An aspartate sits amid the exposed strands of this binding site, with other acidic side chains and a few hydrophobic ones around it. It belongs to the target, a Natrialbaceae protein annotated as a Tat (twin-arginine translocation) pathway signal sequence.

Target sequence: MQEDQIQEKPTSEPISRRRFAASSAAAAVGLTTIPGTVLANRKDDPTNFDPDDRKGVIKFIKAHDSSDHPEELEDDLTKSQEEGVIDVLLNPEWDYQTEVIGVSEVEPNSEWSEQPESHTARATIAGNVRYRFEQTLIWEYNGDTWRNASTDQDGNGDSFTDYDGEVSSQIRNQTDERFDARERGEFSLNVGTTWRTVTATITHRCEANGNAELINEDTPL

The starting minibinder, 67 residues long: MRIDISIRPIPNSNGNYLRLLVRIRISDDDGDLEETIRIIAKYDLRSGDFRIERAWRRFHDLSFLRR

Predicted complex (target, then binder):
């Protein structure tokens, strides 16, 4: 999104959030009788919201989801409204999904087992997933100790959110019986002309018995 | 259609093998669908044999949110 240009501000038009339309729009169409003014005031204007009102922001996001021209909706927002949408996107409900890819012996008759796991943190607003950050965990274990640990990440997002890739991927705090696997990845949020980047973090403590426990402090963000 | 492949080595105890973690991300250009395939594979450094040890699929359908 380029900050092009507000270069054409003629003297007058300055109704914020509005495109070129006469005030009253009725002047442009030549209609002088407007019996349904109340209907025009509240119908189909999803950009009329208080940036601090979470419900109003979510209503905008839903309208954006269903619009054929979402960029036109974003163009109508003020800077404060763009920041309000970003703030809501940064404060979703977080939901974790775990998928265990099966437990197997590393080799026939080996004492070592392996259980790849996928752990996905999903950022949800009003029941809809907006972006996700995934950690994949791989380690060998035998009940007493572990070896050959690996961790990896992935992510994706909606029209507002891009997963930019890895910040870090670490095995940490090793003892004979456990280690911590931490993934940190970068996301960019873009609404209108406003950008913000954040780092998502998922950390699991993986044990010699095959268990993995989420040990994040609060949420991934 | 876009296909994005990432391959990296992961630790293993047998020096005769290179163990690989593969990610294949497949998405259409309209952004309606995305599918990710993860593969753990083993490559025998002596024979050149390649073997898939595990493969699993992840569906991350965000199509209603892409425009």
């Amino acid at each position: 999104m380029q900050e092009d240009q507000i270069q054409e501000k003629p003297t007058s038009e300055p109704i914020s959030r509005r495109r070129f339309a006469a005030s009253s729009a009725a002047a442009a169409v030549g209609l002088t009788t407007i019996p349904g003014t109340v209907l025009a005031n509240r119908k189909d204007d999803p950009t009329n919201f208080d940036p601090d009102d979470r419900k109003g922001v979510i209503k905008f996001i839903k309208a954006h989801d269903s619009s054929d021209h979402p960029e036109e909706l974003e163009d109508d927002l003020t800077k404060s409204q763009e920041e309000g949408v970003i703030d809501v996107l940064l404060n979703p409900e977080w939901d974790y999904q775990t998928e265990v890819i099966g437990v197997s012996e590393v080799e026939p008759n080996s004492e070592w087992s392996e259980q790849p796991e996928s752990h996905t943190a999903r950022a949800t607003i009003a029941g809809n997933v907006r972006y996700r950050f995934e950690q994949t965990l791989i380690w060998e274990y035998n009940g007493d100790t572990w070896r050959n640990a690996s961790t990896d990440q992935d992510g994706n997002g909606d029209s507002f959110t891009d997963y930019d890739g890895e910040v870090s991927s670490q095995i940490r705090n090793q003892t004979d019986e456990r280690f911590d696997a931490r993934e940190r990845g970068e996301f960019s949020l873009n609404v209108g002309t406003t950008w913000r980047t954040v780092t998502a973090t998922i950390t699991h403590r993986c044990e010699a018995n095959g268990n993995a426990e989420l040990i994040n402090e609060d949420t991934p963000l | 259609m876009r296909i994005d492949i990432s391959i990296r080595p992961i630790p293993n105890s047998n020096g005769n093998y290179l163990r690989l973690l593969v990610r294949i991300r497949i998405s259409d250009d309209d952004g309606d669908l995305e599918e990710t395939i993860r593969i753990i594979a083993k490559y025998d450094l002596r024979s050149g044999d390649f073997r898939i040890e595990r493969a699993w699929r992840r569906f991350h359908d965000l199509s209603f949110l892409r425009r």

Every structure and binding effect described here is computed, with none measured.

That aspartate is the target's D152, and it initially forms salt bridges with the binder's R8 and R38. Other binder arginines pair with the target's E99, E114, E134 and D154. Each design below makes substitutions in the reference, meaning the best binder so far, beginning with the starting sequence.

## Design 1: positions 12, 36 and 38

N12->K, T36->H and R38->E, when placed in the reference, shift predicted binding sharply for the worse. The binder's R38 pairs with the target's D152 and hydrogen bonds to its T136. Glutamate loses both interactions and puts negative charge near the target's E134. Binder positions 12 and 36 only graze the target before and after, so the charge reversal is the likeliest cause, although it is not tested alone.

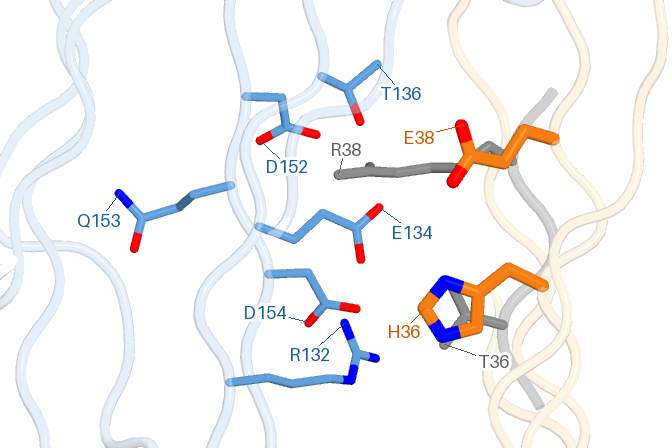
R38->E and T36->H, with old side chains in gray, new ones in orange, and target residues including E134, T136 and D152 in blue. Each close-up shows one of several predicted models, with close polar atoms joined by dashes; the text counts only contacts that most of the models share.

## Design 2: positions 21, 58 and 60

The variant with L21->M, R58->Y and H60->Q is predicted to be a worse binder than the reference. Y58 keeps a hydrogen bond to the target's E134 but gives up arginine's salt bridges to E99 and E134. Q60 rests against the target's R132 without histidine's hydrogen bond, and M21 loses leucine's packing against the target's I138 and D152. The binder also shifts on the surface, and any of these changes may contribute.

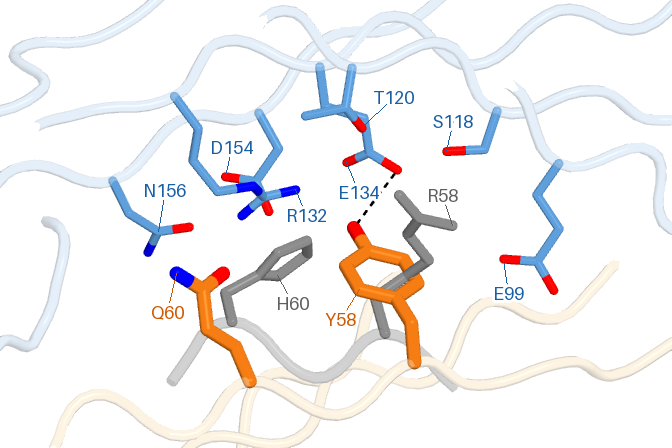
R58->Y and H60->Q, with target residues including E99, R132 and E134.

## Design 3: position 8

With R8->K, computed binding stays about level, and the reference is kept. Lysine preserves the hydrogen bond to the backbone of the target's T151 and adds one to S169, while losing arginine's contacts with S150 and D152. This particular salt bridge to D152 seems dispensable, or else the new bond offsets its loss.

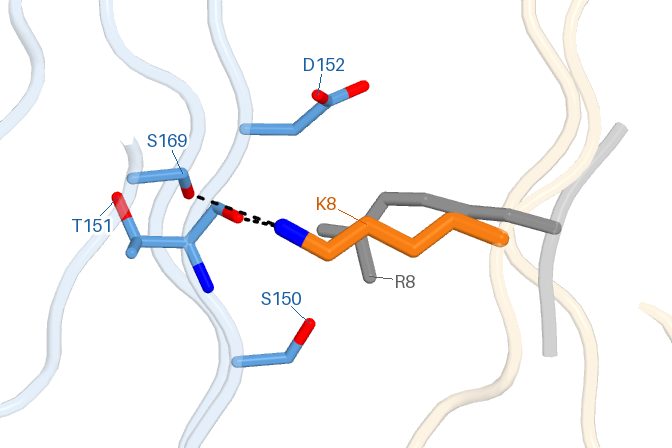
R8->K, with target residues S150, T151, D152 and S169.

## Design 4: positions 64, 65 and 66

In the model, F64->K, L65->R and R66->L appear to leave the binder far worse at binding. In the reference, F64 lies against the target's N128, L65 meets its R130 and D158, and R66 brushes its N156 and G157. None of the replacements holds a lasting contact, and the binder adopts a different pose. The hydrophobic residues of this tail may help seat the binder in a way that charged ones cannot.

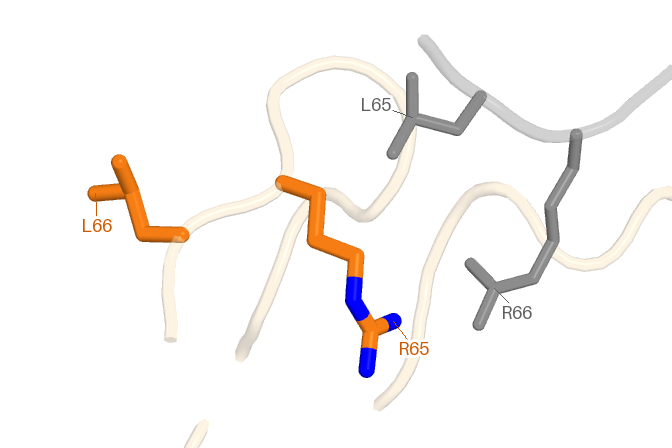
L65->R and R66->L, with the old binder laid onto the new pose and no target residue near enough to draw.

## Design 5: position 34

For the E34->D variant, predicted affinity holds steady. The shorter side chain keeps both the negative charge and the hydrogen bond to the target's N156, so the interface sees much the same chemistry. The substitution is not carried forward.

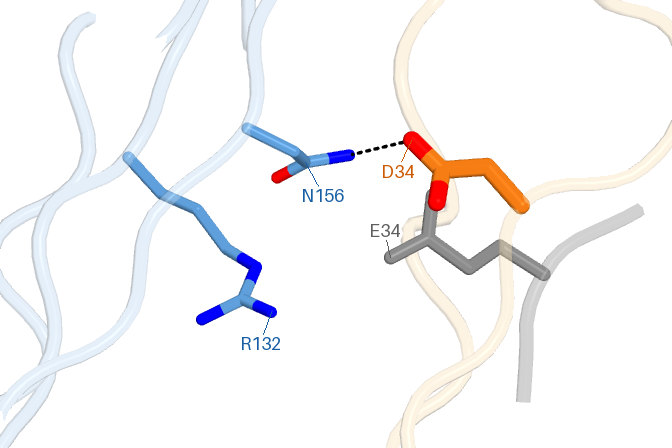
E34->D, with target residues R132 and N156.

## Design 6: position 21

Placing L21->R in the reference causes a large unfavorable shift in modelled binding. Leucine fits against the target's I138 and D152. Arginine still touches D152 and makes hydrogen bonds to the target's T136 and S150, but it leaves I138. The binder's I40 also loses I138, and its I10 loses S150. Even on an acidic surface, a positive charge and new hydrogen bonds apparently cannot pay for this disturbed packing.

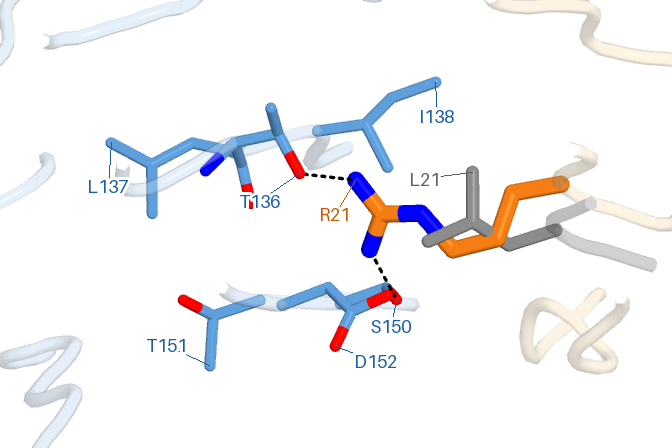
L21->R, with target residues including T136, I138, S150 and D152.

## Design 7: position 34

The E34->L variant is predicted to be a better binder than the reference, and it becomes the new reference. Leucine gives up the hydrogen bond to the target's N156 and makes no stable contact itself, so its own contacts do not explain the gain.

Around it, the binder's L33 settles against the target's N156, T36 hydrogen bonds to the target's D154, and R38 packs against the target's T136, while H60 loses its packing on the target's R132. Removing a negative charge near an acidic surface may let these neighbors fit better, which would also explain why aspartate changes little.

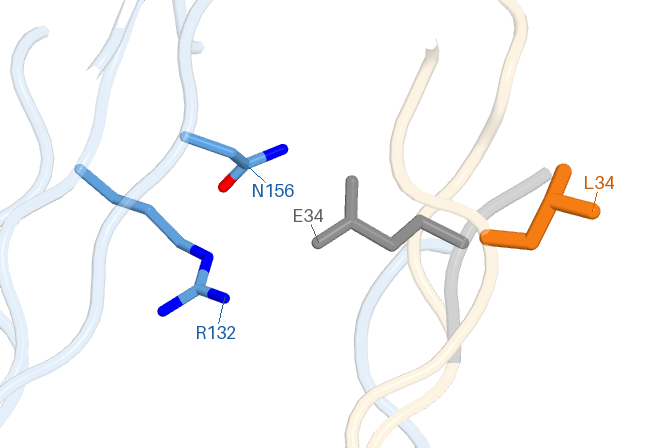
E34->L, with target residues R132 and N156.

## Design 8: position 64

With F64->Y, predicted binding stays put, as does the reference. Phenylalanine at this stage only skims the target's V129 and D158, whereas tyrosine lies against its N128. Elsewhere, the binder's R54 loses a hydrogen bond to the backbone of the target's G102. Either aromatic ring seems acceptable in the tail.

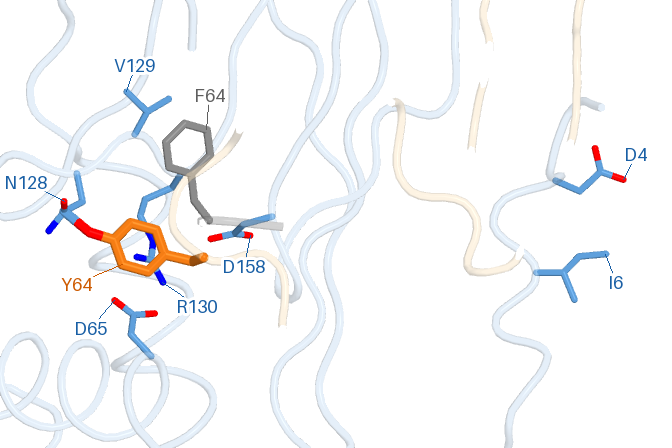
F64->Y, with target residues including N128, V129, R130 and D158.

## Design 9: position 23

In the model, R23->L appears to leave binding no better or worse, and it is not adopted. Leucine still packs against the target's D154, but loses the salt bridge to it and the hydrogen bond to the backbone of Q153. The binder's T36 also lets go of D154, while its H60 regains packing on the target's R132. Fit against D154 may matter more here than charge.

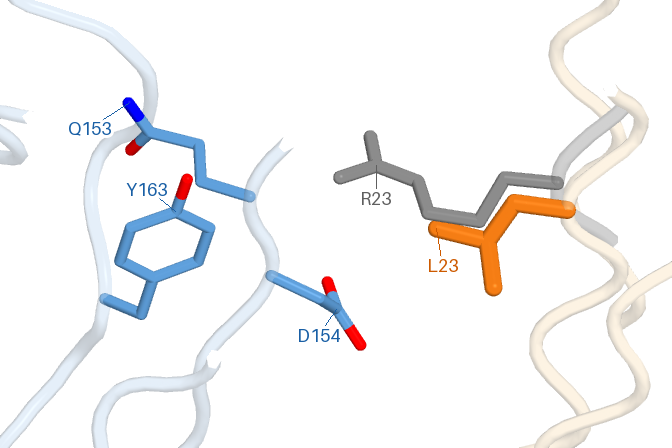
R23->L, with target residues Q153, D154 and Y163.

## Design 10: positions 8, 54 and 66

For the variant with R8->K, R54->Y and R66->K, predicted affinity improves, and all three substitutions enter the reference. The binder's R54 hydrogen bonds to the target's S104 and G102 backbone and touches its P116. Tyrosine lays its ring across the target's I101, G102, E114 and P116, and hydrogen bonds to S104 and E114. A flat ring with a polar tip suits such a partly hydrophobic patch.

K8 loses arginine's contacts with the target's D152, and K66 loses a hydrogen bond to the backbone of the target's D65. Since R8->K alone is neutral in an earlier background, Y54 is a plausible source of the gain, but no variant isolates it.

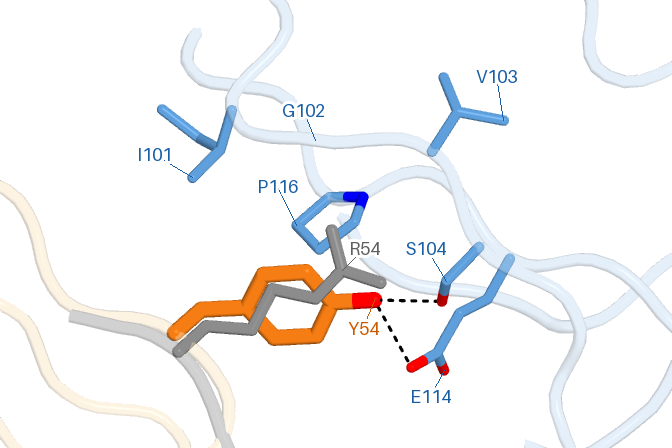
R54->Y, with target residues including I101, G102, S104, E114 and P116.

## Design 11: positions 10, 33 and 56

I10->F, L33->A and W56->L, when placed in the reference, shift predicted binding steeply downward. F10 and A33 keep their predecessors' target partners, S150 and N156. The binder's W56 spans the target's I101 and T136, whereas the smaller leucine meets E99 and I101 and no longer reaches T136. The binder's P11 and S13 also lose contacts with the target's N148 and R147, respectively. Both the missing indole and the disturbed loop could be responsible.

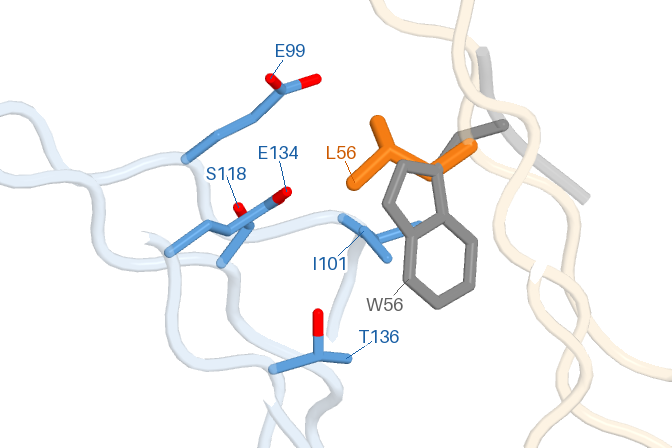
W56->L, with target residues including E99, I101 and T136.

## Design 12: position 23

The R23->W variant is computed to be a worse binder than the reference. Tryptophan trades arginine's contacts with the target's Q153 and D154 for packing and a hydrogen bond at D152, which the binder's R38 stops packing against. The binder's E53 also comes close to the target's like-charged E114. Because leucine loses the same salt bridge without penalty, the ring's bulk or the lost packing on D154 is a likelier cause than lost charge.

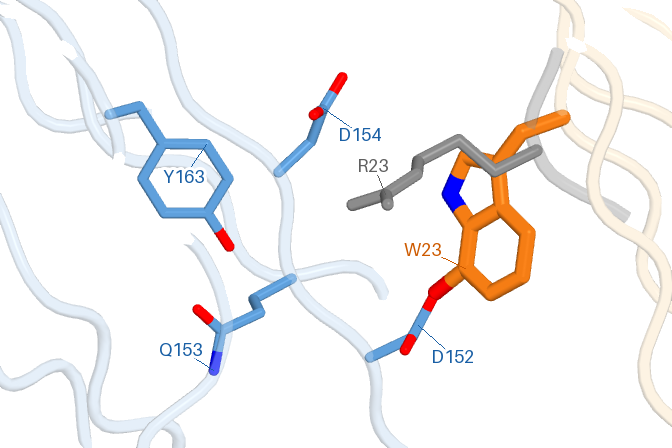
R23->W, with target residues D152, Q153, D154 and Y163.

## Design 13: positions 13, 18 and 66

With S13->D, L18->V and K66->L, expected binding stays where it is, and the reference stands. The binder's S13 hydrogen bonds to the target's R147 and N148. Aspartate replaces these bonds with a salt bridge to R147, apparently an even exchange. Binder positions 18 and 66 have no persistent target contact in either form.

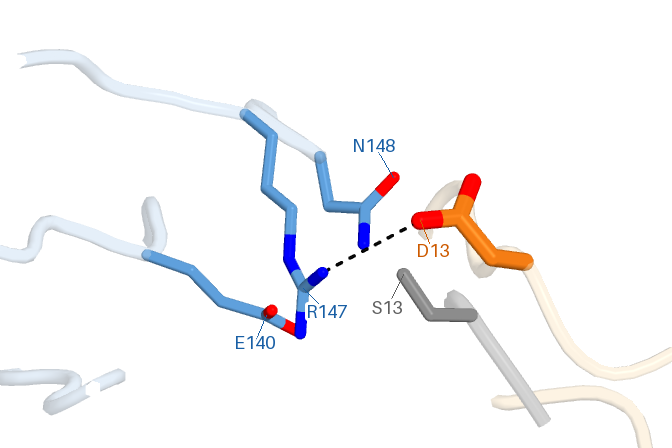
S13->D, with target residues E140, R147 and N148.

## Design 14: position 63

In the model, S63->R appears to leave the binder neither stronger nor weaker, so serine stays. Neither side chain engages the target, although the binder's H60 gains a contact with the target's N156. Extra positive charge without a partner seems to bring little.

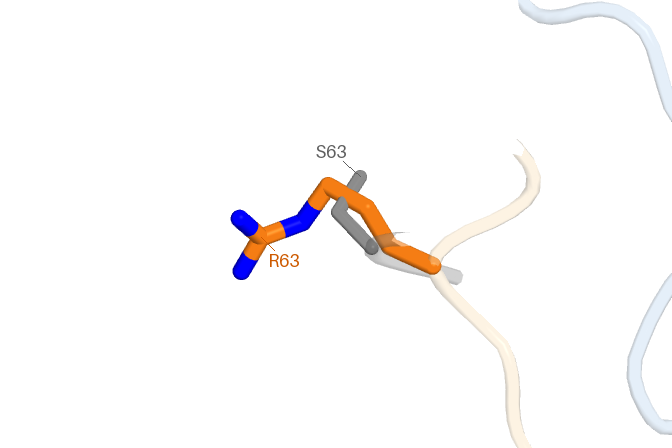
S63->R, with no target residue near enough to draw.

## Design 15: positions 13, 64 and 66

For the variant with S13->N, F64->Y and K66->Y, predicted affinity holds steady, leaving the reference unchanged. Asparagine keeps serine's hydrogen bonds to the target's R147 and N148 and adds packing against R147. Both tyrosines only brush the target near its D65, with Y64 lying more loosely on the target's N128 than phenylalanine does. These peripheral changes may be too small to matter, or may cancel.

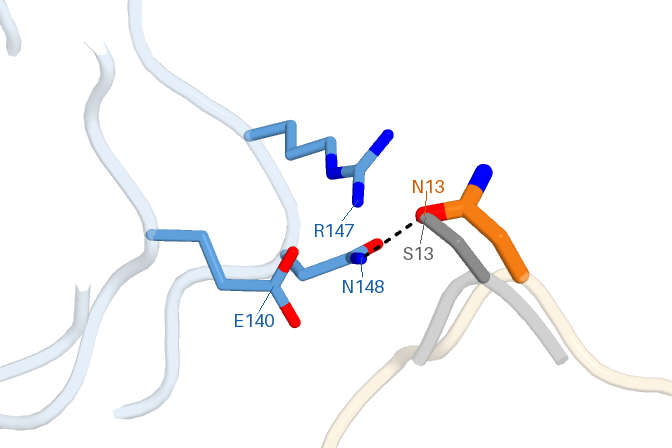
S13->N, with target residues E140, R147 and N148.

## Design 16: positions 13, 19 and 67

S13->F, R19->K and R67->V, when placed in the reference, leave computed binding about where it is, and none is retained. F13 exchanges serine's hydrogen bonds for packing against the target's R147. K19 preserves the salt bridge with the target's E114 and also reaches E140, while V67 just grazes the target's A126. Binder position 13 looks tolerant, and either basic side chain seems to serve at 19.

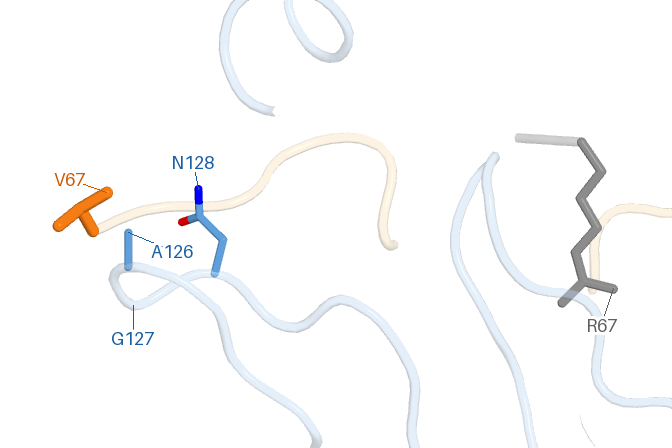
R67->V, with the old binder laid onto the new pose and target residues A126, G127 and N128.

## Design 17: positions 20, 30 and 64

The variant with L20->F, D30->F and F64->Y is predicted to bind about as well as the reference and does not replace it. Binder positions 20 and 30 make no lasting target contact before or after. Y64 keeps the packing against the target's N128 and adds a hydrogen bond to the V129 backbone, while the binder's H60 loses its hydrogen bond to the target's R132. Again, the added hydroxyl brings no evident advantage.

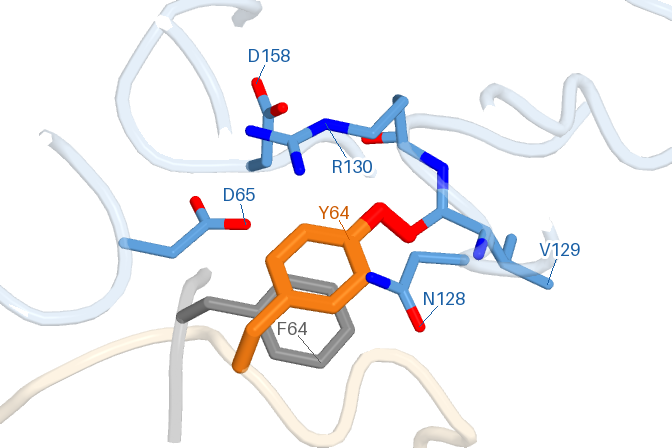
F64->Y, with target residues including N128, V129 and R130.

## What the target wants

The best binder overall is design 10, which carries E34->L from design 7 together with R8->K, R54->Y and R66->K. It is predicted to bind far better than the start, and its interface is modelled with confidence.

Final sequence: MRIDISIKPIPNSNGNYLRLLVRIRISDDDGDLLETIRIIAKYDLRSGDFRIEYAWRRFHDLSFLKR

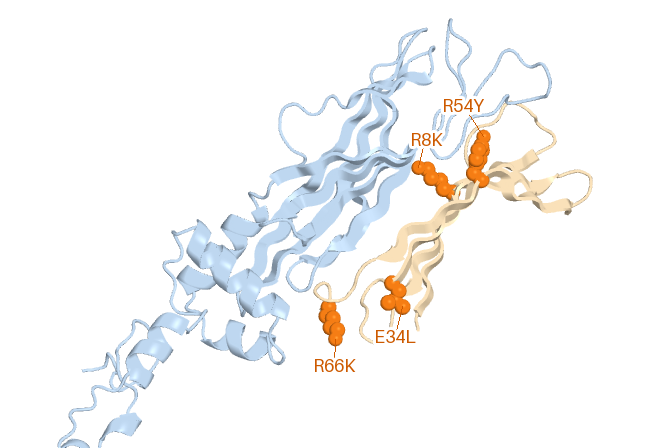
The final complex, with the target in pale blue, the binder in pale orange, and side chains that differ from the start as orange spheres.

The predictions favor basic side chains placed directly opposite the target's acids. The binder's R38 pairs with D152, R58 with E99 and E134, R23 and R25 with D154, and arginine or lysine at 19 with E114. R38 and R58 look the most worth keeping, though each is replaced only alongside other substitutions. The salt bridges from positions 8 and 23 appear expendable.

They also favor close packing among those charges: leucine at binder position 21, tyrosine at 54 over the target's I101 and P116, and tryptophan at 56 between its I101 and T136. The support for both rings comes from combined substitutions. At binder position 34, leucine is preferred to either acid, and the tail does best with hydrophobic residues, including an aromatic ring at 64. Positions 13, 63 and 66 tolerate change.

The predictions argue against an acid at binder position 38, arginine at 21, tryptophan at 23, and charged residues at both 64 and 65. They also suggest caution about shrinking W56, and about trading existing packing for new hydrogen bonds.